The binder covered a surface built mostly of β-strands on its target, a fimbrial protein from Enterobacterales. Its fourth strand paired with a strand near the target's C-terminus, and its helix rested alongside.

Target sequence: MRGSIIETPCAIDTQSCDQTVDMTSTPTGMIARDGKGAGRTFSIRLVNCHLAHLEAGIMDWRYFRATFDGLNDNGLFSLNGNARGVALELTDSHGNIARPGEPLLPGELKNGNLRLDYTLRLVGNNQILRAGDFHTTLSFRLDYD

Starting minibinder, 63 residues: DYSNLGGVPYEIKKEPNGWYLLLARDMVKGKIEGYIVLIYGKSKEKAEKKFEEILKEIEEALQ

Structure prediction before any mutation:
């Protein structure tokens, strides 16, 4: 058997992962003024959460921790492409900053459905700003306890 | 919209202005719940082409 099968309290709703994006902002102008670009929100939805373990006598699931990973730019996410002087900041709904490969502070689980909201924002990284195309790929995982 | 990627299901979400989300669960390589693909500054057609390239890279990494 390849990989492992791990009991989890929730499924991820792949059909309802809706990522609203507004690409009309001028990142360099806003970053020069404010140090940051406009935020872009996306959500991860947990569905059919069931906090009781399958095995009796084990404590209920209580918490999740999201970890986002990708290329590191001094504790934020690095970008590929022609844009310069910016990094990508990801924050949870409480304003905690995700660091590449480091778990965020725990959130509380509940039975049923749970929506995890995150904000992406371009921020200056102390280098000269230059407009340009960019792309990047982040991975994420959820751990439960 | 679901696709099969070497036995790993994923969903592609496309936004009008080029931010894309690919969600994949890597049951073979551990506990990766998904990927977020961000593309900015390209026309819709160029963004879709870049996304397909990145998807191929993810598919190869999963195999």
């Amino acid at each position: 058997m390849r990989g492992s099968i791990i009991e989890t309290p929730c499924a991820i709703d792949t059909q309802s992962c809706d990522q609203t994006v507004d690409m009309t902002s001028t990142p360099t102008g806003m970053i020069a003024r404010d140090g940051k670009g406009a935020g872009r929100t996306f959500s991860i939805r947990l569905v059919n959460c069931h906090l009781a373990h399958l095995e009796a006598g084990i404590m209920d699931w209580r918490y999740f921790r999201a970890t986002f990973d990708g290329l590191n730019d001094n504790g934020l996410f690095s970008l590929n492409g022609n844009a310069r002087g910016v990094a990508l900041e990801l924050t949870d709904s409480h304003g905690n900053i995700a660091r590449p490969g480091e778990p965020l502070l725990p959130g509380e689980l509940k039975n049923g459905n749970l929506r995890l909201d995150y904000t992406l924002r371009l921020v200056g990284n102390n280098q000269i700003l230059r407009a340009g195309d960019f792309h990047t790929t982040l991975s994420f995982r959820l751990d439960y306890d | 919209d679901y696709s099969n990627l070497g036995g790993v299901p994923y969903e592609i979400k496309k936004e009008p202005n080029g931010w894309y989300l690919l969600l994949a669960r890597d049951m073979v390589k551990g506990k990766i719940e998904g990927y977020i693909v961000l593309i900015y500054g390209k026309s819709k057609e160029k963004a879709e082409k870049k996304f397909e390239e990145i998807l191929k890279e993810i598919e190869e990494a999963l195999q």

At the start, binder residues E33, G34, I36, L38 and Y40 made backbone hydrogen bonds along the target stretch from F134 to F140. All structures and effects of swaps here came from computational prediction, not measurement. Each variant was built on the best design so far, the incumbent, and compared with it. Residues belong to the binder unless labelled as the target's.

## Variant 1: positions 17 and 37

Swapping N to M at position 17 and V to T at position 37 sharply reduced predicted binding. N17, in a loop, had only grazed target D22, and V37, in the fourth strand, had grazed target T136 and T137. The variant could not be placed reliably on the target, which such faint contacts do not explain.

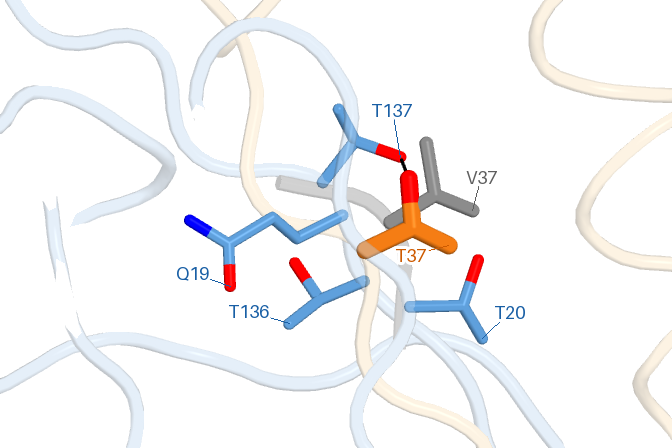
V to T at position 37 near target Q19, T20, T136 and T137, with the old side chain gray, the new one orange and target residues blue. Here and below, any dashes link polar atoms that lie close in one sampled model; only those that persist from model to model count as bonds in the text.

## Variant 2: positions 31 and 40

K to R at position 31 with Y to R at position 40 was predicted to weaken binding greatly. Loop residue K31 had formed a salt bridge with target D143, while Y40 had lain against target F134 and paired with its backbone. No dependable complex emerged. Arginine preserves the charge at 31, so the lost ring at 40 is the likelier cause, though neither swap was tested alone.

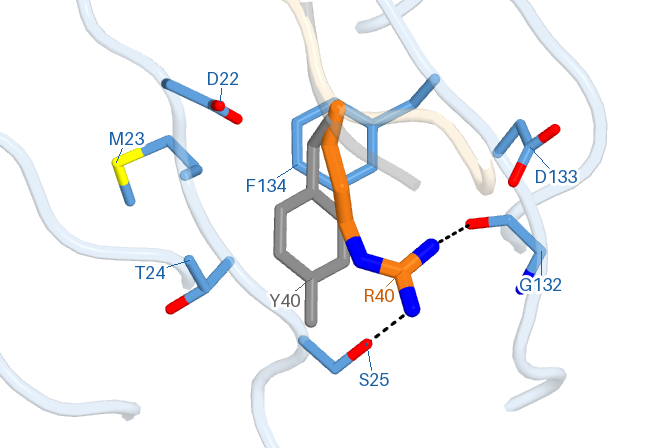
Y to R at position 40, with target residues including G132, D133 and F134.

## Variant 3: positions 21 and 25

With L to F at position 21 and R to A at position 25, predicted binding was essentially unchanged. Both third-strand residues had been marginal, L21 brushing target C17 and Q19, and R25 brushing target I12. The binder shifted, and neither replacement held a consistent contact, so there was probably little to lose. The starting design remained the incumbent.

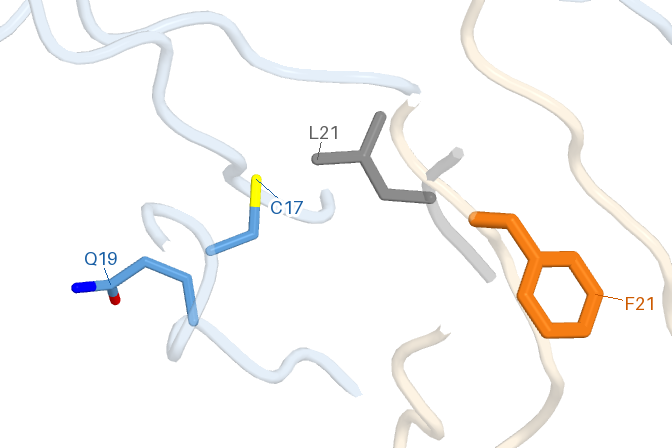
L to F at position 21, with target C17 and Q19.

## Variant 4: positions 13 and 32

K to E at position 13 and I to D at position 32 greatly improved predicted binding. On the second strand, K13 had scarcely reached target D18, whereas E13 formed a salt bridge with target R40. In the loop, I32 had skimmed target S139 to R141, whereas D32 made a backbone hydrogen bond with target L142, extending the strand pairing.

The binder also shifted, bringing W19 against target G132 and D133, and L21 against target R40. Charge complementarity, longer pairing and the new placement may all have contributed. Both swaps were carried forward.

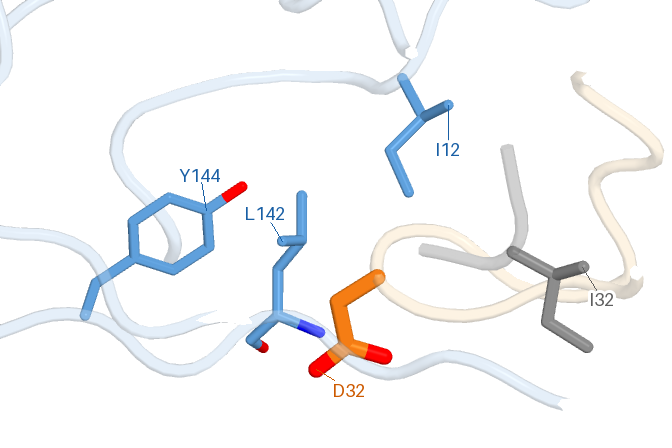
I to D at position 32 with target I12, L142 and Y144, the old binder laid onto the new pose.

## Variant 5: positions 16 and 33

P to L at position 16 plus E to D at position 33 left predicted binding far below the new incumbent's. P16 had no lasting target contact, while E33 had rested against target R141. The variant's placement was uncertain. Losing proline may have loosened its loop, or the shorter aspartate may have suited the fourth strand less well.

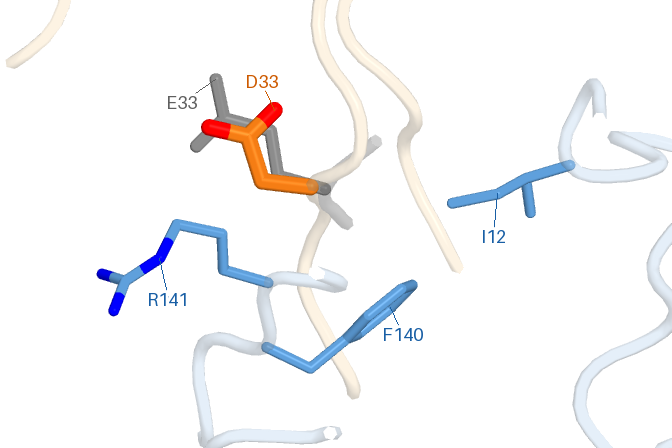
E to D at position 33, with target I12, F140 and R141.

## Variant 6: positions 15 and 34

After E to P at position 15 and G to E at position 34, predicted binding fell steeply. E15 had made a salt bridge with target R40, and G34 a backbone hydrogen bond with target F140. No reliable arrangement was found. Proline removes the charge and can disrupt a strand, while glutamate adds bulk and charge beside a target aromatic ring, so either could have been responsible.

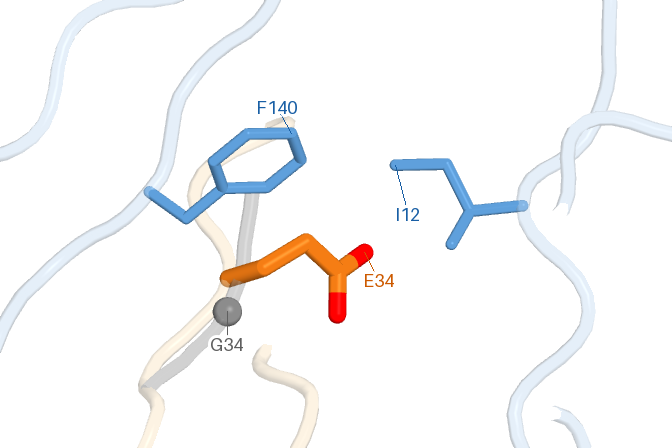
G to E at position 34, with target I12 and F140.

## Variant 7: positions 33 and 36

E to I at position 33 and I to E at position 36 were predicted to weaken binding severely. E33 had leaned on target R141, and I36 had nestled against target F42 and F140 while pairing with the backbone of target L138. The complex could no longer be modelled with confidence. Burying a carboxylate among phenylalanines is costly and plausibly contributed, although losing the acid beside target R141 may also have mattered.

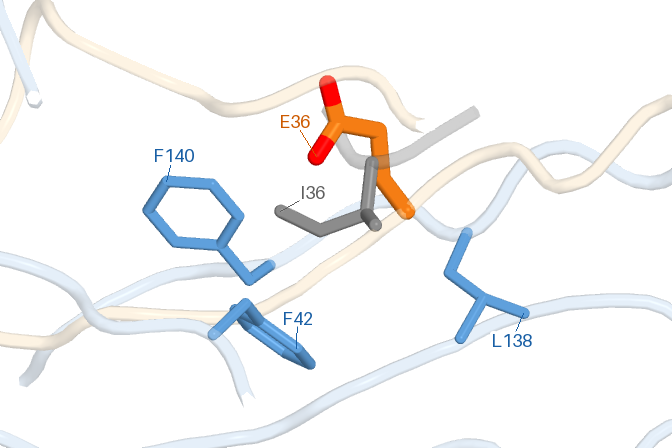
I to E at position 36 with target F42, L138 and F140, the variant laid onto the earlier design's pose.

## Variant 8: positions 21 and 23

Combining L to F at position 21 with L to N at position 23 reduced predicted binding. F21 lay against target R40, as leucine had. L23 had lightly touched target F42 and L120, but N23 kept no stable contact, and L38 moved from target F134 to T136. A polar amide probably suits that hydrophobic edge poorly. F21 had been tolerated in variant 3, but with a different partner swap and parent design, so it cannot be cleared.

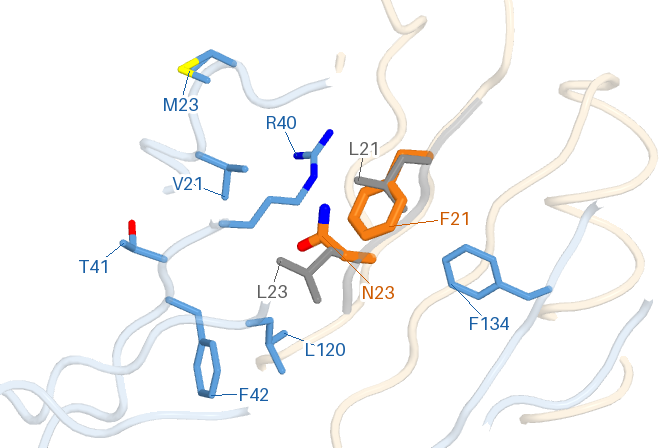
L to F at position 21 and L to N at position 23, with target residues including R40, F42 and L120.

## Variant 9: positions 21 and 31

L to K at position 21 with K to N at position 31 caused a large drop in predicted binding. K21 still touched target R40, but now put positive charge next to positive charge, a likely penalty. Position 31 remained peripheral, grazing target T8 and I12, among others, before and after. New hydrogen bonds from E15 to the backbone of target S25 and from the K42 backbone to target D133 did not compensate.

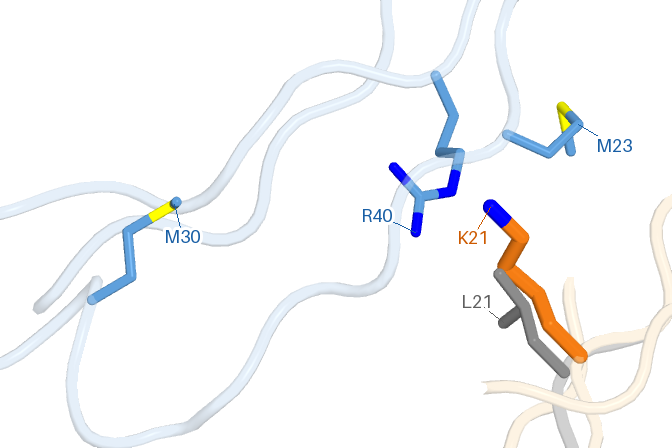
L to K at position 21, with target M23, M30 and R40.

## Variant 10: positions 2 and 34

Y to V at position 2 and G to Q at position 34 were predicted to weaken binding. Y2 had sat against target C17, while the smaller V2 only brushed target Q19. Q34 kept the backbone bond to target F140 and added packing there, but neighbouring E33 lost its contact with target R141. A side chain could therefore fit at 34, though perhaps by disturbing the strand.

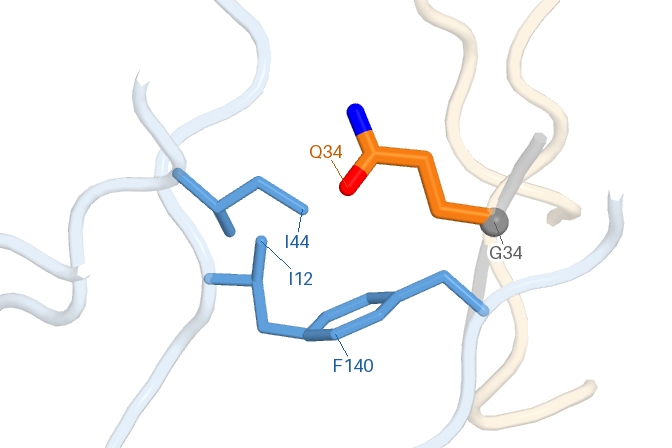
G to Q at position 34, with target I12, I44 and F140.

## Variant 11: positions 2 and 36

With Y to R at position 2 and I to F at position 36, predicted binding was reduced. R2 gave up the tyrosine's contact with target C17. F36 retained the backbone pairing and contact with target F42, but its ring met target L120 and L138 instead of F140. Isoleucine may fit this spot better, or the loss may have come from position 2.

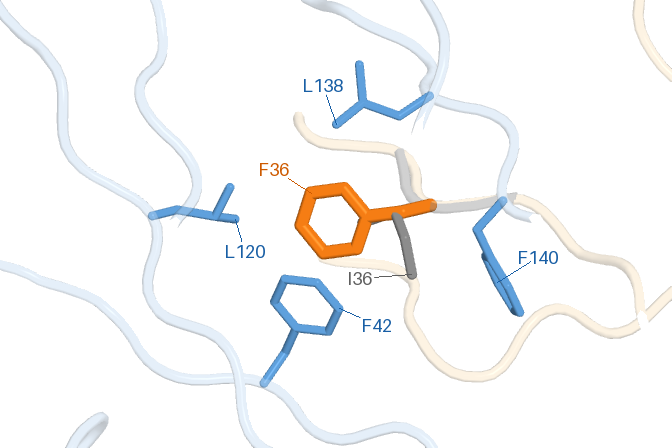
I to F at position 36, with target F42, L120, L138 and F140.

## Variant 12: positions 33 and 40

E to D at position 33 together with Y to F at position 40 lowered predicted binding. D33 still met target R141, and F40 preserved both packing and backbone bonding with target F134. The contacts do not explain why removing a methylene and a hydroxyl was unfavorable.

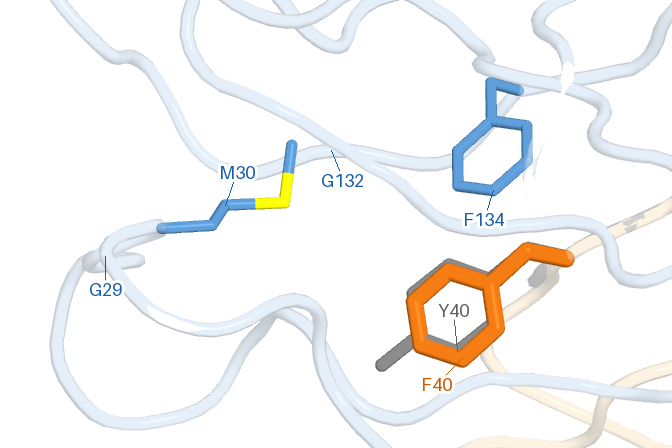
Y to F at position 40, with target G29, M30, G132 and F134.

## Variant 13: positions 27 and 38

M to P at position 27 and L to F at position 38 were predicted to strengthen binding. In the third strand, M27 had hardly reached target F140, whereas P27 settled against target I12 and T14. F38 kept leucine's contacts with target L88 and F134 and its backbone bond to target T136, and also reached target R40 and L120.

The larger ring seems to have filled spare room in a mostly hydrophobic pocket, while proline supplied a compact nonpolar surface elsewhere. Their contributions could not be separated, and both joined the incumbent.

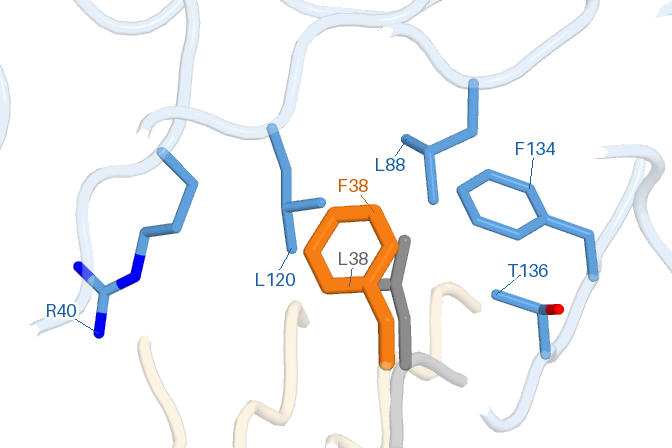
L to F at position 38, with target R40, L88, L120, F134 and T136.

## Variant 14: positions 2 and 58

Y to F at position 2 and I to A at position 58 reduced predicted binding. In this incumbent Y2 rested on target Q19, while F2 met target C17. Helix residue I58 had grazed target T137, and A58 made no persistent contact. L21 gained packing with target M23, and D32 with target T8, so the contacts offer no clear explanation. Alanine may have left the binder's own fold less well packed.

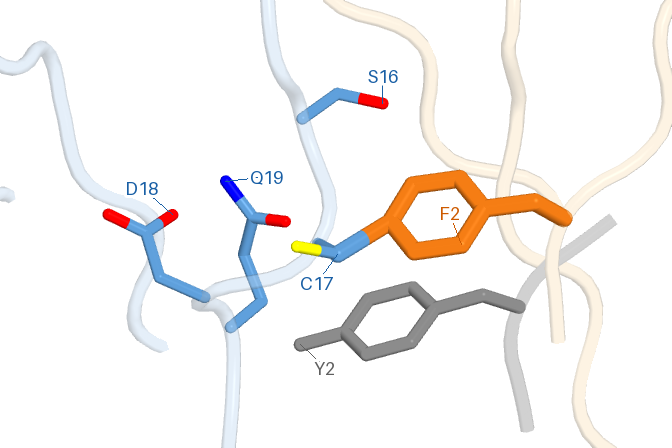
Y to F at position 2, with target S16, C17, D18 and Q19.

## Variant 15: positions 9 and 41

Following P to D at position 9 and G to T at position 41, predicted binding was much weaker. P9 had only skimmed target S16, and G41 target D133, yet no trustworthy complex resulted. Proline and glycine have distinctive backbone preferences, so the cause may lie in the binder's own shape.

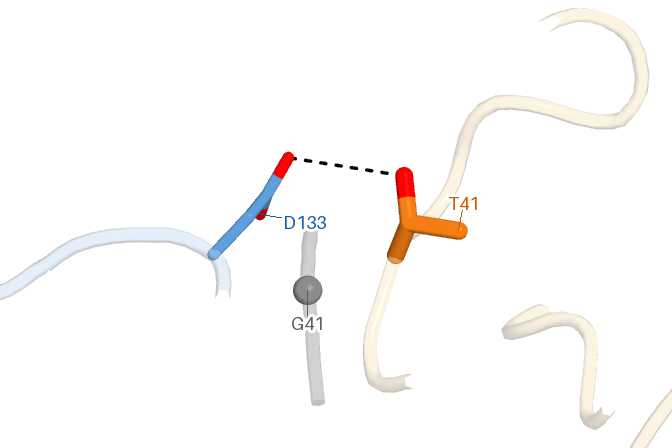
G to T at position 41, with target D133.

## Variant 16: positions 7 and 10

G to E at position 7 and Y to K at position 10 greatly reduced predicted binding. Neither the loop site nor the second-strand site touched the target consistently, before or after, which suggests an indirect effect. The binder shifted, bringing I36 against target F68, and F38 against target T136 and L138. Meanwhile, W19 left target G132, and P27 left target I12 and T14.

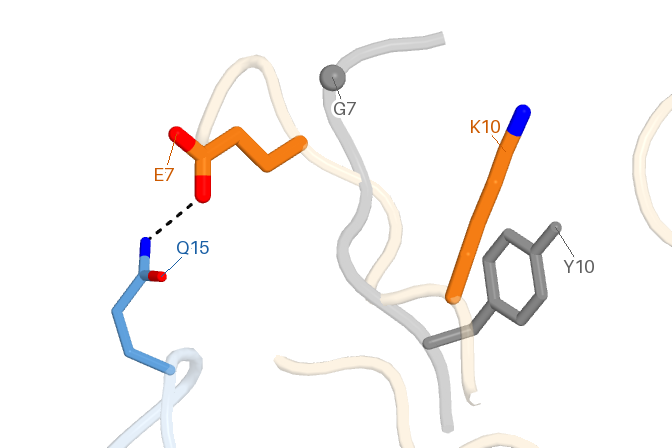
G to E at position 7 and Y to K at position 10 with target Q15, the old binder laid onto the new pose.

## The overall best

Variant 13 finished as the incumbent, with a confidently modelled interface and predicted binding far above the start. It carried K to E at position 13, M to P at position 27, I to D at position 32 and L to F at position 38.

Final sequence: DYSNLGGVPYEIEKEPNGWYLLLARDPVKGKDEGYIVFIYGKSKEKAEKKFEEILKEIEEALQ

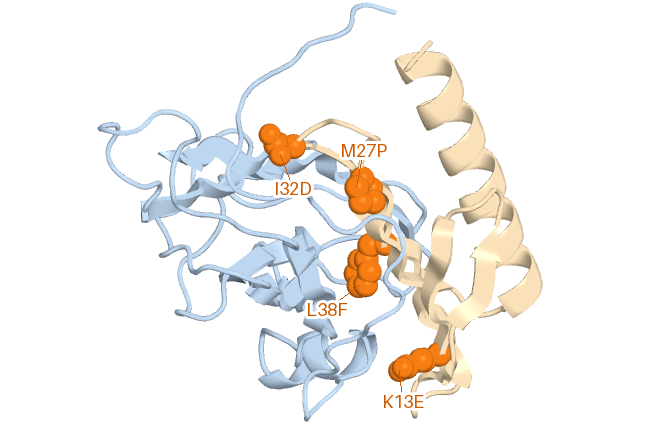
The whole final complex, with the target pale blue, the binder pale orange and side chains that differ from the start as orange spheres.

## What this target wants

The predictions favored backbone pairing from binder positions 32 to 40 along target L142 to F134. On one face of that strand they favored glycine at 34, isoleucine at 36 against target F42 and F140, phenylalanine at 38 near target L88 and L120, and tyrosine at 40 on target F134. On the other, E33 met target R141, Y35 covered target T137 and S139, and I39 joined helix residues K50 and I54 around target H135.

Beyond the strand, the favored design offered target R40 acidic partners at 11 and 13 and an uncharged leucine at 21. It also had tyrosine at 2, tryptophan at 19, proline at 27 and aspartate at 32.

The predictions argued against positive charge at 21 or 40, acids at 34 or 36, a polar residue at 23, shortening E33, and replacing the glycines and prolines tested. Because swaps always came in pairs, each single-position preference remains an inference.